# Mutating a minibinder against an acyl carrier protein

The binder covers a largely helical face of an acyl carrier protein from Eubacteriales, where exposed hydrophobic side chains lie among aspartates and glutamates. Every structure and outcome here is computed, so binding is a model's prediction and has not been measured.

Target sequence: MITNVQEVKYMIFNVIQDIIAEQLHIDKKDITMDSHLRNDLNADSIDAVDIIMALEDRFEIEFDDNDLEKLETIRDVVEYIEEHTSKE

Starting 90-residue minibinder: QSAETGADRDAEGLIDKARFLYRRLERYNERIARARARGASPAKIARLTRRRDEVAYKFIDLREEYREYRERREGRRRRRRRRRRRRRRR

The predicted pose of the binder on its target:
């Protein structure tokens, strides 16, 4: 039961790693929870949109554009997705 | 993408935000097209369209912000032209 919460975050993180690695053509192990999308991973604004919308498709969520300005690290994205993913 | 969102940032920041919003519009159009091809419900299509329109409104607002920036620069250029005309003509 307690491991389910950590397991969900780990699953979200792994999916994010896969998407970012594919979009940016980098090694997924270079992507950590503390990585900054722009500063550490060199995602430009076009890359960021492609990543965000791939995440929206995969997790079936919609990022609010006002919230996007607050997301700096992968951890921020994981927490946002966890918070906005609906359970069925 | 939080670092370049202020209205009083330079023209480069406004242009970068415009590129972001325009790309997002393109991806919403692609997402809507894929949803239609997969037989998504009319309710899902309407929701995606509303979200695309919200991005479009943000893009329109950004265009107005950029126009205001340009007008302020044009006003400064007119003030400099008036100072040059005030110089003696001898």
């Amino acid at each position: 039961m307690i491991t389910n919460v950590q397991e969900v975050k780990y699953m979200i993180f792994n999916v994010i790693q896969d998407i970012i690695a594919e979009q940016l053509h980098i090694d997924k192990k270079d992507i950590t929870m503390d990585s900054h999308l722009r500063n550490d991973l060199n995602a430009d604004s076009i890359d960021a949109v492609d990543i965000i919308m791939a995440l929206e498709d995969r997790f079936e969520i919609e990022f609010d554009d006002n919230d996007l300005e607050k997301l700096e690290t992968i951890r921020d994205v994981v927490e946002y997705i966890e918070e906005h993913t609906s359970k069925e | 993408q939080s670092a370049e969102t202020g209205a009083d940032r330079d023209a480069e920041g406004l242009i970068d935000k415009a590129r972001f919003l325009y790309r997002r519009l393109e991806r919403y159009n692609e997402r809507i097209a894929r949803a239609r091809a997969r037989g998504a419900s009319p309710a899902k299509i309407a929701r995606l369209t509303r979200r695309r329109d919200e991005v479009a409104y943000k893009f329109i607002d950004l265009r107005e912000e950029y126009r205001e920036y340009r007008e302020r620069r044009e006003g400064r250029r007119r003030r400099r032209r008036r100072r040059r005309r005030r110089r003696r003509r001898r």

The binder meets the target through its second and third helices. Each trial mutates the parent sequence, meaning the best design so far. Mutated residues always belong to the binder, and their contact partners to the target.

## Trial 1: Thr5→Ala + Lys17→Phe

Thr5, in the first helix, has no lasting contact, while Lys17, in the second, forms a salt bridge with target Glu69. How does the design fare with both replaced?

Predicted binding is weaker, and the model cannot place the binder reliably. The lost charge pair or a change in the first helix could be responsible; this trial cannot separate them.

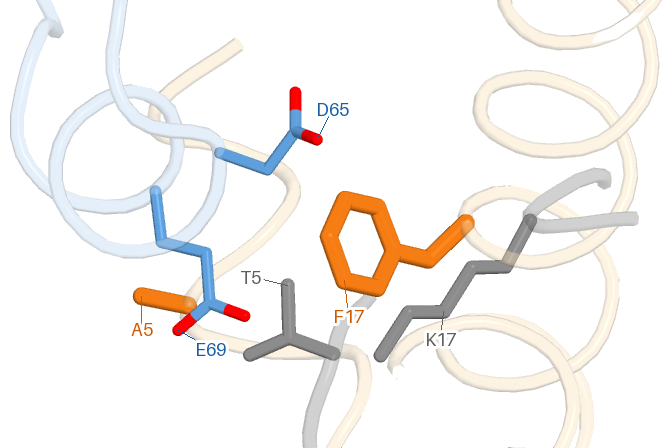
Lys17→Phe and Thr5→Ala are shown with target Asp65 and Glu69, with old side chains in gray, new ones in orange and target residues in blue. In every panel, a dashed line is a polar contact in that particular model; the text counts only contacts that most of the models share.

## Trial 2: Asp16→Phe + Arg23→His

In the second helix, Asp16 hydrogen-bonds to target Ser45, and Arg23 lies against Ile46 and Val49 while pairing with Asp50. What follows from exchanging these charges for rings?

The pair is expected to enhance affinity greatly and becomes the parent sequence. Phe16 rests against target Arg38, Asp44 and Ser45. His23 keeps the Ile46 and Val49 contacts without the salt bridge. Elsewhere, binder Arg24 gains contact with target Asp65 and Arg27 with Val49, while Phe20 loses Ser45 and Ile52. Burying a ring and removing an acid near an acidic surface may both help, though neither mutation is tested alone.

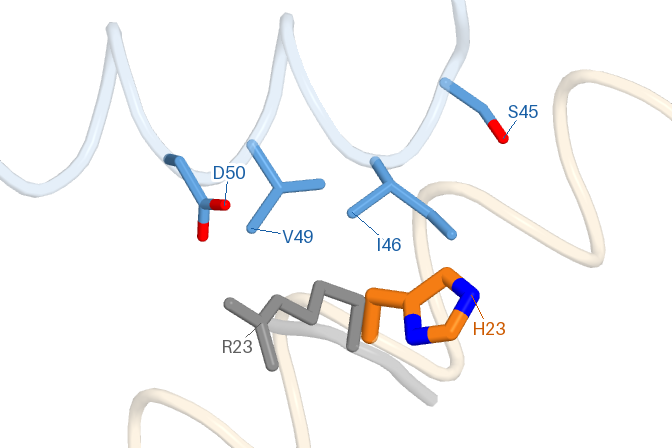
Arg23→His is shown with target Ser45, Ile46, Val49 and Asp50.

## Trial 3: Phe20→Tyr + Arg27→His

Further along that helix, Phe20 sits on target Ala48, Val49 and Leu68. Arg27 touches Val49 and Met53 and bridges to Asp50. Do tyrosine and histidine suit these sites?

The variant underperforms badly in silico, with no dependable binding mode. A hydroxyl may be costly on the nonpolar patch, and the shorter, mostly neutral histidine probably cannot maintain the Asp50 bridge.

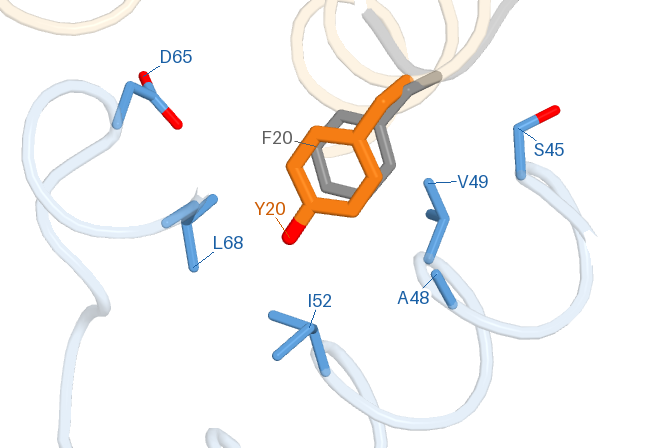
Phe20→Tyr is shown among target Ala48, Val49, Ile52 and Leu68.

## Trial 4: Arg27→His + Lys58→Tyr

Arg27 pairs with target Asp50, while Lys58, in the third helix, lies along Asp65 and hydrogen-bonds to Asn66. What happens when both give up their charge?

Predicted binding is far weaker, and the placement is uncertain. Arg27→His is shared with trial 3, which casts suspicion on it, although its partner could contribute each time.

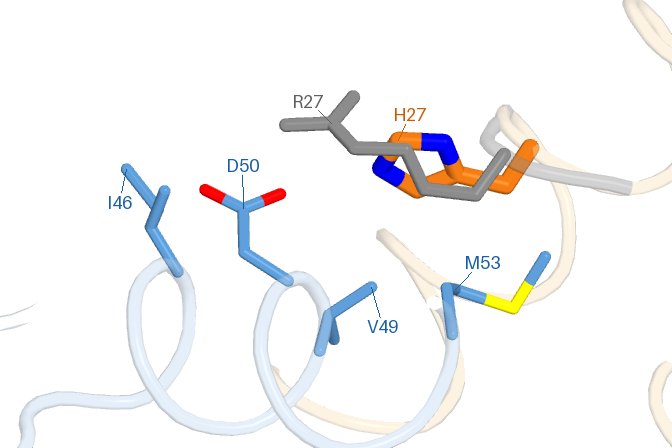
Arg27→His is shown with target Ile46, Val49, Asp50 and Met53.

## Trial 5: Phe20→Gln + Tyr28→Asn

Phe20 covers the hydrophobic patch around target Val49, and Tyr28, in the same helix, leans on Met53. Can amides take over from these rings?

The exchange is predicted to be very harmful, and no trustworthy complex emerges. Smaller, polar side chains plausibly cover these greasy residues poorly.

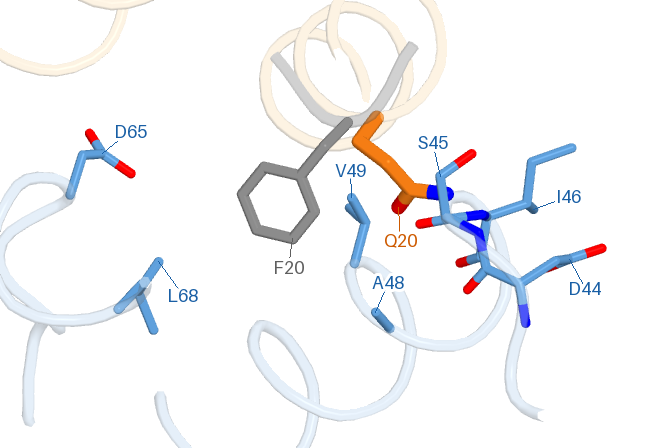
Phe20→Gln, laid onto the earlier design's pose, is shown near target Ala48, Val49 and Leu68.

## Trial 6: Tyr28→Leu + Arg31→Tyr

Tyr28 and Arg31 both touch target Met53. Arg31 also hydrogen-bonds to its backbone and forms salt bridges with Glu56 and Asp57. How does a more hydrophobic pair compare?

It is expected to reduce affinity sharply, and the binder's position is unresolved. Tyrosine cannot reproduce the salt bridges, and leucine may fit Met53 differently from a ring.

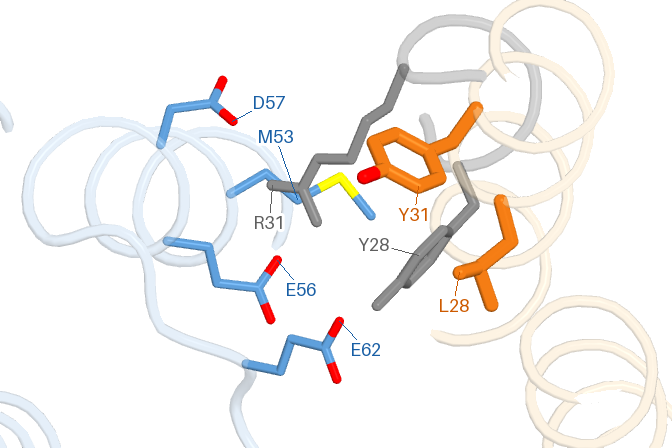
Arg31→Tyr and Tyr28→Leu are shown with target Met53, Glu56, Asp57 and Glu62.

## Trial 7: His23→Asn + Tyr28→Arg

His23 rests on target Ile46 and Val49, and Tyr28 on Met53. What do an amide and an added positive charge offer?

This design falls far short of the parent sequence in silico and has no convincing docked arrangement. Extra charge might suit an acidic target, but both original rings meet nonpolar residues, where shape may matter more.

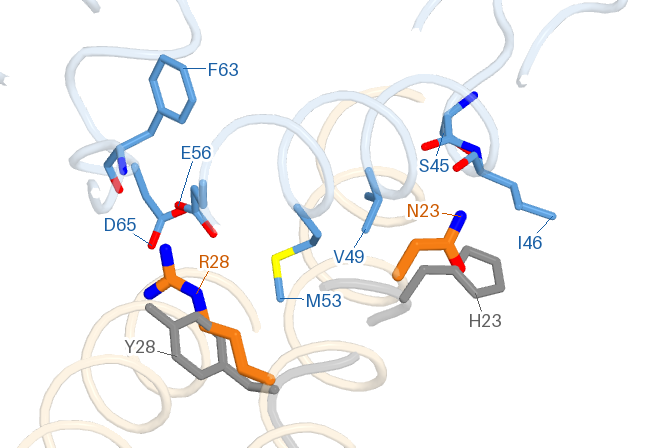
His23→Asn and Tyr28→Arg, laid onto the earlier design's pose, are shown near target Ile46, Val49 and Met53.

## Trial 8: Arg27→Tyr + Tyr28→Glu

These neighbours share target Met53, and Arg27 also reaches Val49 and Asp50. What if the ring moves to position 27 and an acid follows it?

Predicted binding is much weaker, with no reliable pose. The mutations remove the charge that pairs with Asp50 and put a carboxylate near target Glu56 and Glu62, so repulsion is a plausible factor.

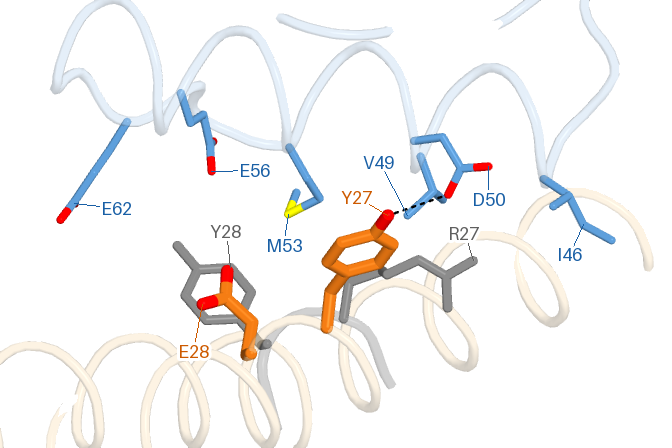
Arg27→Tyr and Tyr28→Glu are shown with target Asp50, Met53, Glu56 and Glu62.

## Trial 9: Lys17→Phe + Phe59→His

Lys17 now only grazes target Glu69, and Phe59, in the third helix, makes no persistent contact. How does phenylalanine at position 17 fare in this setting?

The variant outperforms the parent sequence in silico and replaces it. Phe17 lies against target Leu68 and Glu69, while His59 stays off the interface. Binder Phe16 gains target Ala48, Phe20 regains Ile52, and Leu21 meets Asp65 as Arg24 stops resting against it.

Unlike in trial 1, Lys17 has no salt bridge to lose, and Phe16 is next door, so the ring may extend a hydrophobic surface. The partner mutation also differs, and His59 could help indirectly.

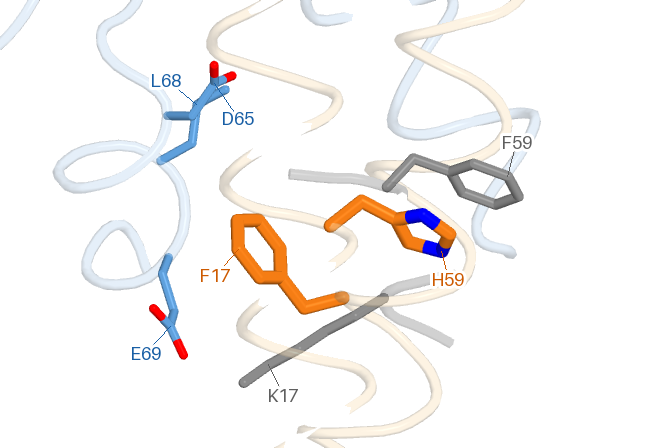
Lys17→Phe and Phe59→His are shown with target Asp65, Leu68 and Glu69.

## Trial 10: Arg19→Ile + Arg51→Trp

Arg19 brushes target Ser45. Arg51, in the third helix, pairs with Glu62 and hydrogen-bonds to the Phe63 backbone. Can hydrophobic residues serve here?

They are predicted to be highly harmful, and the model finds no secure placement. Arg51 has more to lose, and a bulky, uncharged indole seems a poor match for that acidic loop.

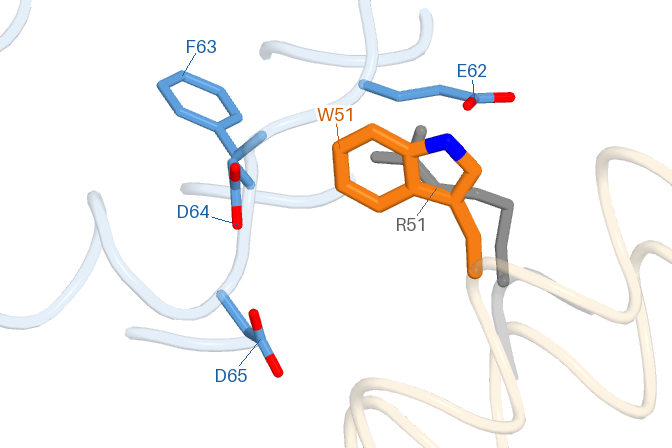
Arg51→Trp is shown with target Glu62, Phe63, Asp64 and Asp65.

## Trial 11: Phe16→Tyr + Arg24→Ile

Phe16 contacts target Arg38, Asp44, Ser45 and Ala48. Arg24, midway along the second helix, touches Val49 and Leu68, bridges Glu56 and Asp65, and hydrogen-bonds to the Phe63 backbone. What is the effect of changing both?

A large loss of affinity is expected, and the pose is doubtful. Isoleucine can make none of Arg24's polar interactions, which seems the likelier cause, though the added hydroxyl at position 16 may also matter.

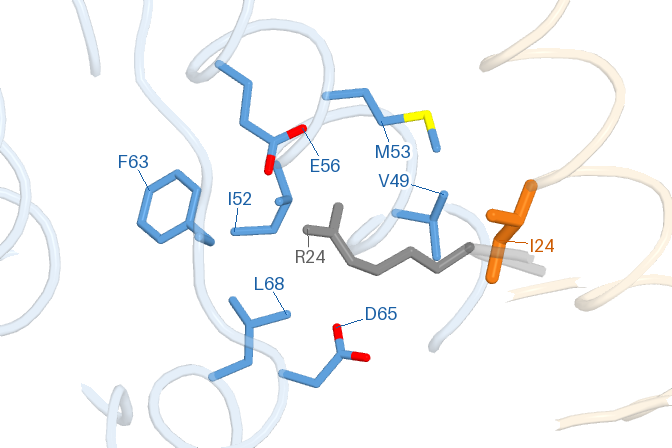
Arg24→Ile is shown with target Val49, Glu56, Phe63, Asp65 and Leu68.

## Trial 12: Phe17→Asp + Arg24→Tyr

Phe17 covers target Leu68 and Glu69, and Arg24 links Glu56, Phe63 and Asp65. How do an acid and a phenol perform in their places?

They underperform severely in silico, leaving the binding mode undetermined. Aspartate would face Glu69 with a like charge, while tyrosine removes a positive charge from between two target acids.

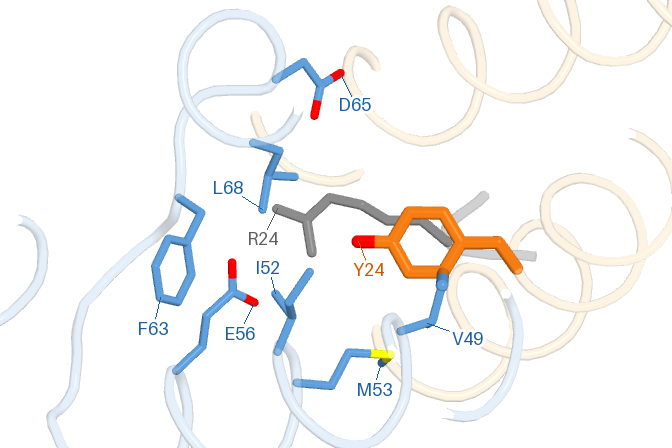
Arg24→Tyr is shown with target Val49, Glu56, Phe63 and Asp65.

## Trial 13: Phe17→Leu + Arg24→Tyr

The same contacts are in play: Phe17 with target Leu68 and Glu69, and Arg24 with Glu56, Phe63 and Asp65. What if position 17 stays hydrophobic?

Predicted binding is far weaker than for the parent sequence, although a pose does emerge. Leu17 keeps only Glu69. Tyr24 lies against target Val49, Met53 and Glu56 and hydrogen-bonds to Glu56, but the salt bridges and backbone bond are gone. Binder Leu21 loses target Asp65, Tyr28 loses Met53, and Arg51 loses its Glu62 bridge. Tyrosine apparently cannot hold this network together.

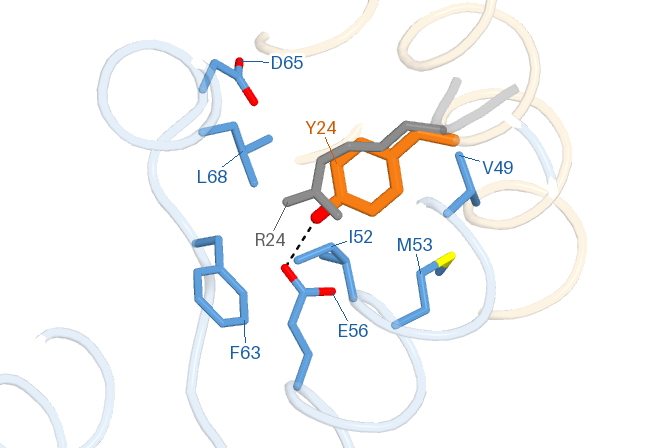
Arg24→Tyr is shown with target Val49, Met53, Glu56 and Asp65.

## Trial 14: Arg24→Met + Tyr28→Leu

Arg24 reaches past target Val49 to Glu56 and Asp65, and Tyr28 touches Met53. Can two aliphatic side chains stand in?

The pair is expected to reduce affinity greatly, and no credible complex results. Methionine mimics arginine's flexible stem but lacks its charged tip, suggesting that length is not enough. Leu28 may add to the loss.

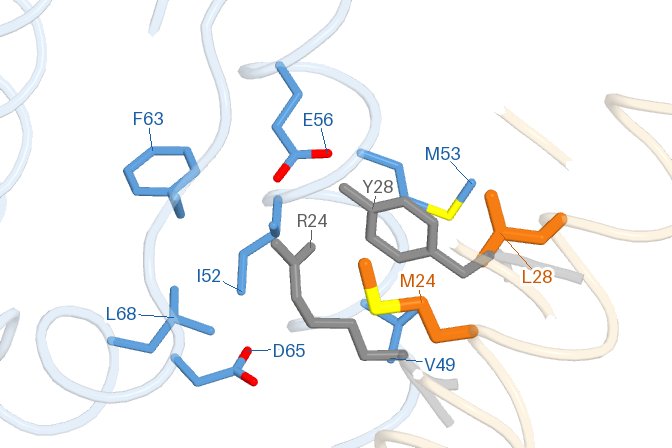
Arg24→Met and Tyr28→Leu are shown with target Val49, Met53, Glu56 and Asp65.

## Trial 15: Arg24→Tyr + Arg51→Tyr

Both arginines hydrogen-bond to the target's Phe63 backbone, with Arg24 bridging Glu56 and Asp65 and Arg51 bridging Glu62. Are tyrosine hydroxyls a substitute?

This variant underperforms by a wide margin in silico. Tyr24 touches target Val49 and Met53 and hydrogen-bonds to Glu56, while Tyr51 keeps the Phe63 bond. Binder Tyr28 trades target Met53 for a hydrogen bond to Glu62, and Leu21 loses Asp65. Neutral hydrogen bonds seem unable to make up for the salt bridges.

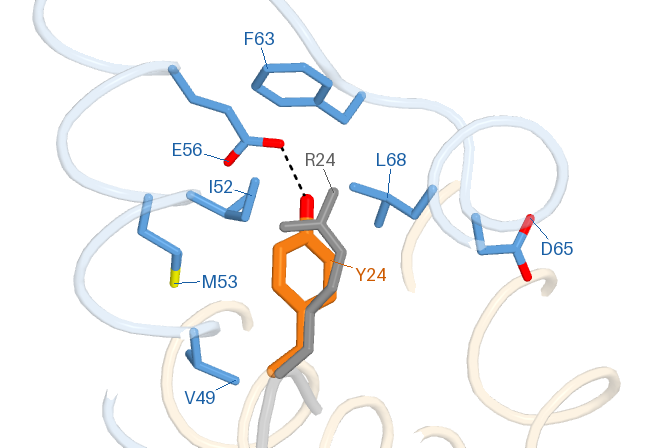
Arg24→Tyr is shown with target Met53, Glu56, Phe63 and Asp65.

## Trial 16: Arg47→Tyr + Arg51→Tyr

From the third helix, both arginines pair with target Glu62, and Arg51 also binds the Phe63 backbone. What happens when only this helix changes?

The change is predicted to be very harmful, and the binder cannot be positioned with confidence. Glu62 loses these charged partners while Arg24 remains, suggesting that the loop contact matters in its own right.

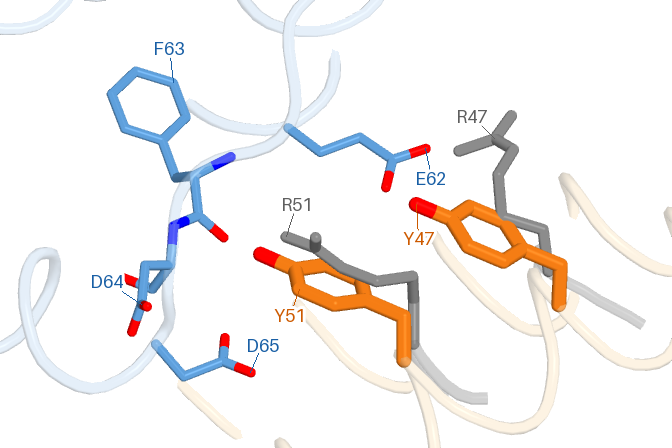
Arg51→Tyr and Arg47→Tyr, laid onto the earlier design's pose, are shown with target Glu62, Phe63, Asp64 and Asp65.

## Trial 17: Phe20→Leu + Glu54→Arg

Phe20 contacts target Ala48, Val49, Ile52 and Leu68, while Glu54, in the third helix, skims Asp65. How do a smaller hydrophobe and a reversed charge combine?

The pair is predicted to be harmless but no improvement, so the parent sequence stays. Leu20 only lightly touches the patch, and Arg54 forms a salt bridge with target Glu62. Binder His23 gains target Ser45, while Arg31 loses its Glu56 bridge. The new charge pair may offset looser packing, or both effects may be small.

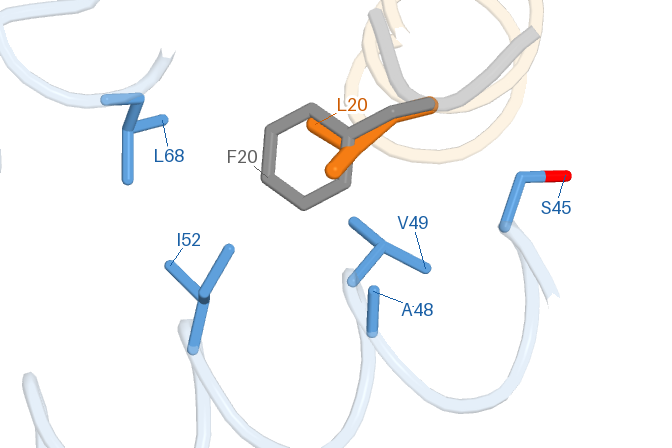
Phe20→Leu is shown with target Ser45, Ala48, Val49, Ile52 and Leu68.

## Trial 18: Arg19→Asp + Leu25→Ile

In the second helix, Arg19 makes glancing contact with target Ser45, and Leu25 has no regular partner. What comes of mutating these peripheral positions?

Predicted binding is stronger, and this becomes the parent sequence. Asp19 still just brushes Ser45, and Ile25 remains off the interface. Binder Arg9 gains a salt bridge with target Glu69, while Arg24 loses Leu68 and Arg31 its Glu56 bridge. The contacts do not clearly explain the gain, which may be indirect.

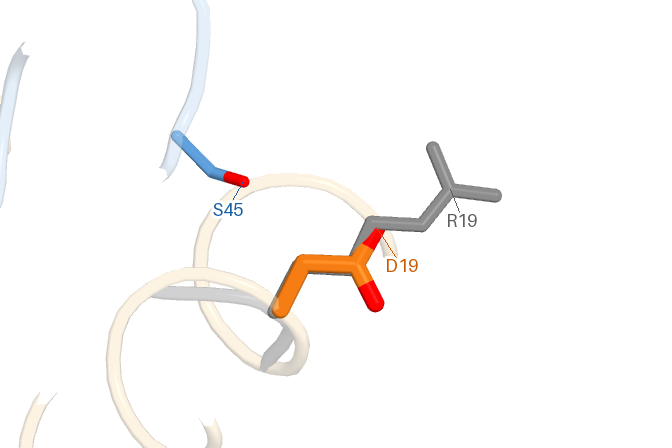
Arg19→Asp is shown with target Ser45.

## Trial 19: Phe17→Val + Arg24→Gly

Phe17 rests on target Leu68 and Glu69. Arg24 touches Val49 and binds Glu56, Asp65 and the Phe63 backbone. What does shrinking both do?

It is expected to reduce affinity drastically, and the pose becomes unreliable. Valine has less reach than the ring, while glycine removes Arg24's side chain entirely and may destabilize the helix.

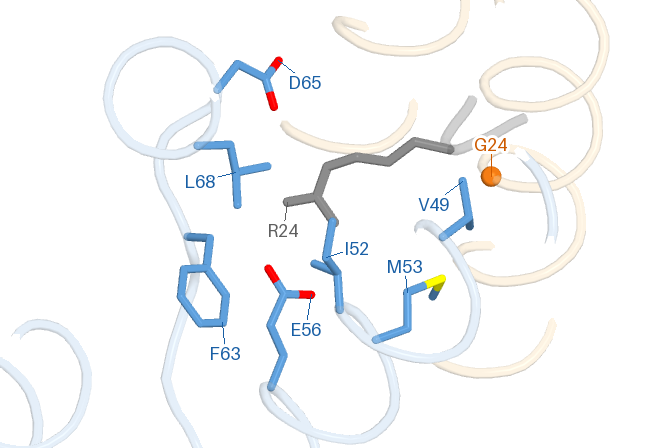
Arg24→Gly is shown with target Val49, Glu56, Phe63 and Asp65.

## What the predictions favor

The best design comes from trial 18 and carries Asp16→Phe + Lys17→Phe + Arg19→Asp + Arg23→His + Leu25→Ile + Phe59→His. Its interface is modelled confidently, and its predicted binding is far stronger than that of the starting design.

Final sequence: QSAETGADRDAEGLIFFADFLYHRIERYNERIARARARGASPAKIARLTRRRDEVAYKHIDLREEYREYRERREGRRRRRRRRRRRRRRR

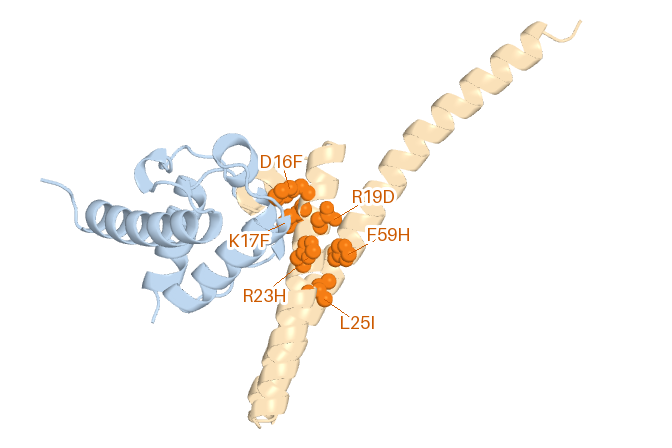
The final complex shows the target in pale blue and the binder in pale orange, with side chains that differ from the start as orange spheres.

The predictions favor a hydrophobic cluster on the binder's second helix. Phe16 sits by target Ser45 and Ala48, Phe17 on Leu68 and Glu69, and Phe20 over Ala48, Val49, Ile52 and Leu68. Leucine is tolerated at position 20, at least alongside Arg54. Binder His23 covers target Ile46 and Val49, and Tyr28 covers Met53.

Around these, the predictions favor long, positive side chains aimed at the target's acids. Binder Arg24 links target Glu56, Asp65 and the Phe63 backbone, and every variant replacing it does far worse in silico. Binder Arg27 pairs with target Asp50, Arg31 with Asp57, Arg51 with Glu62, and Lys58 and Arg9 with Glu69.

Because the mutations come in pairs, the role of each is an inference. Still, the predictions argue against neutral replacements for arginines 24, 27, 31 and 51, against acids at position 17 or 28, and against adding polarity at position 20 or giving up the ring at position 28.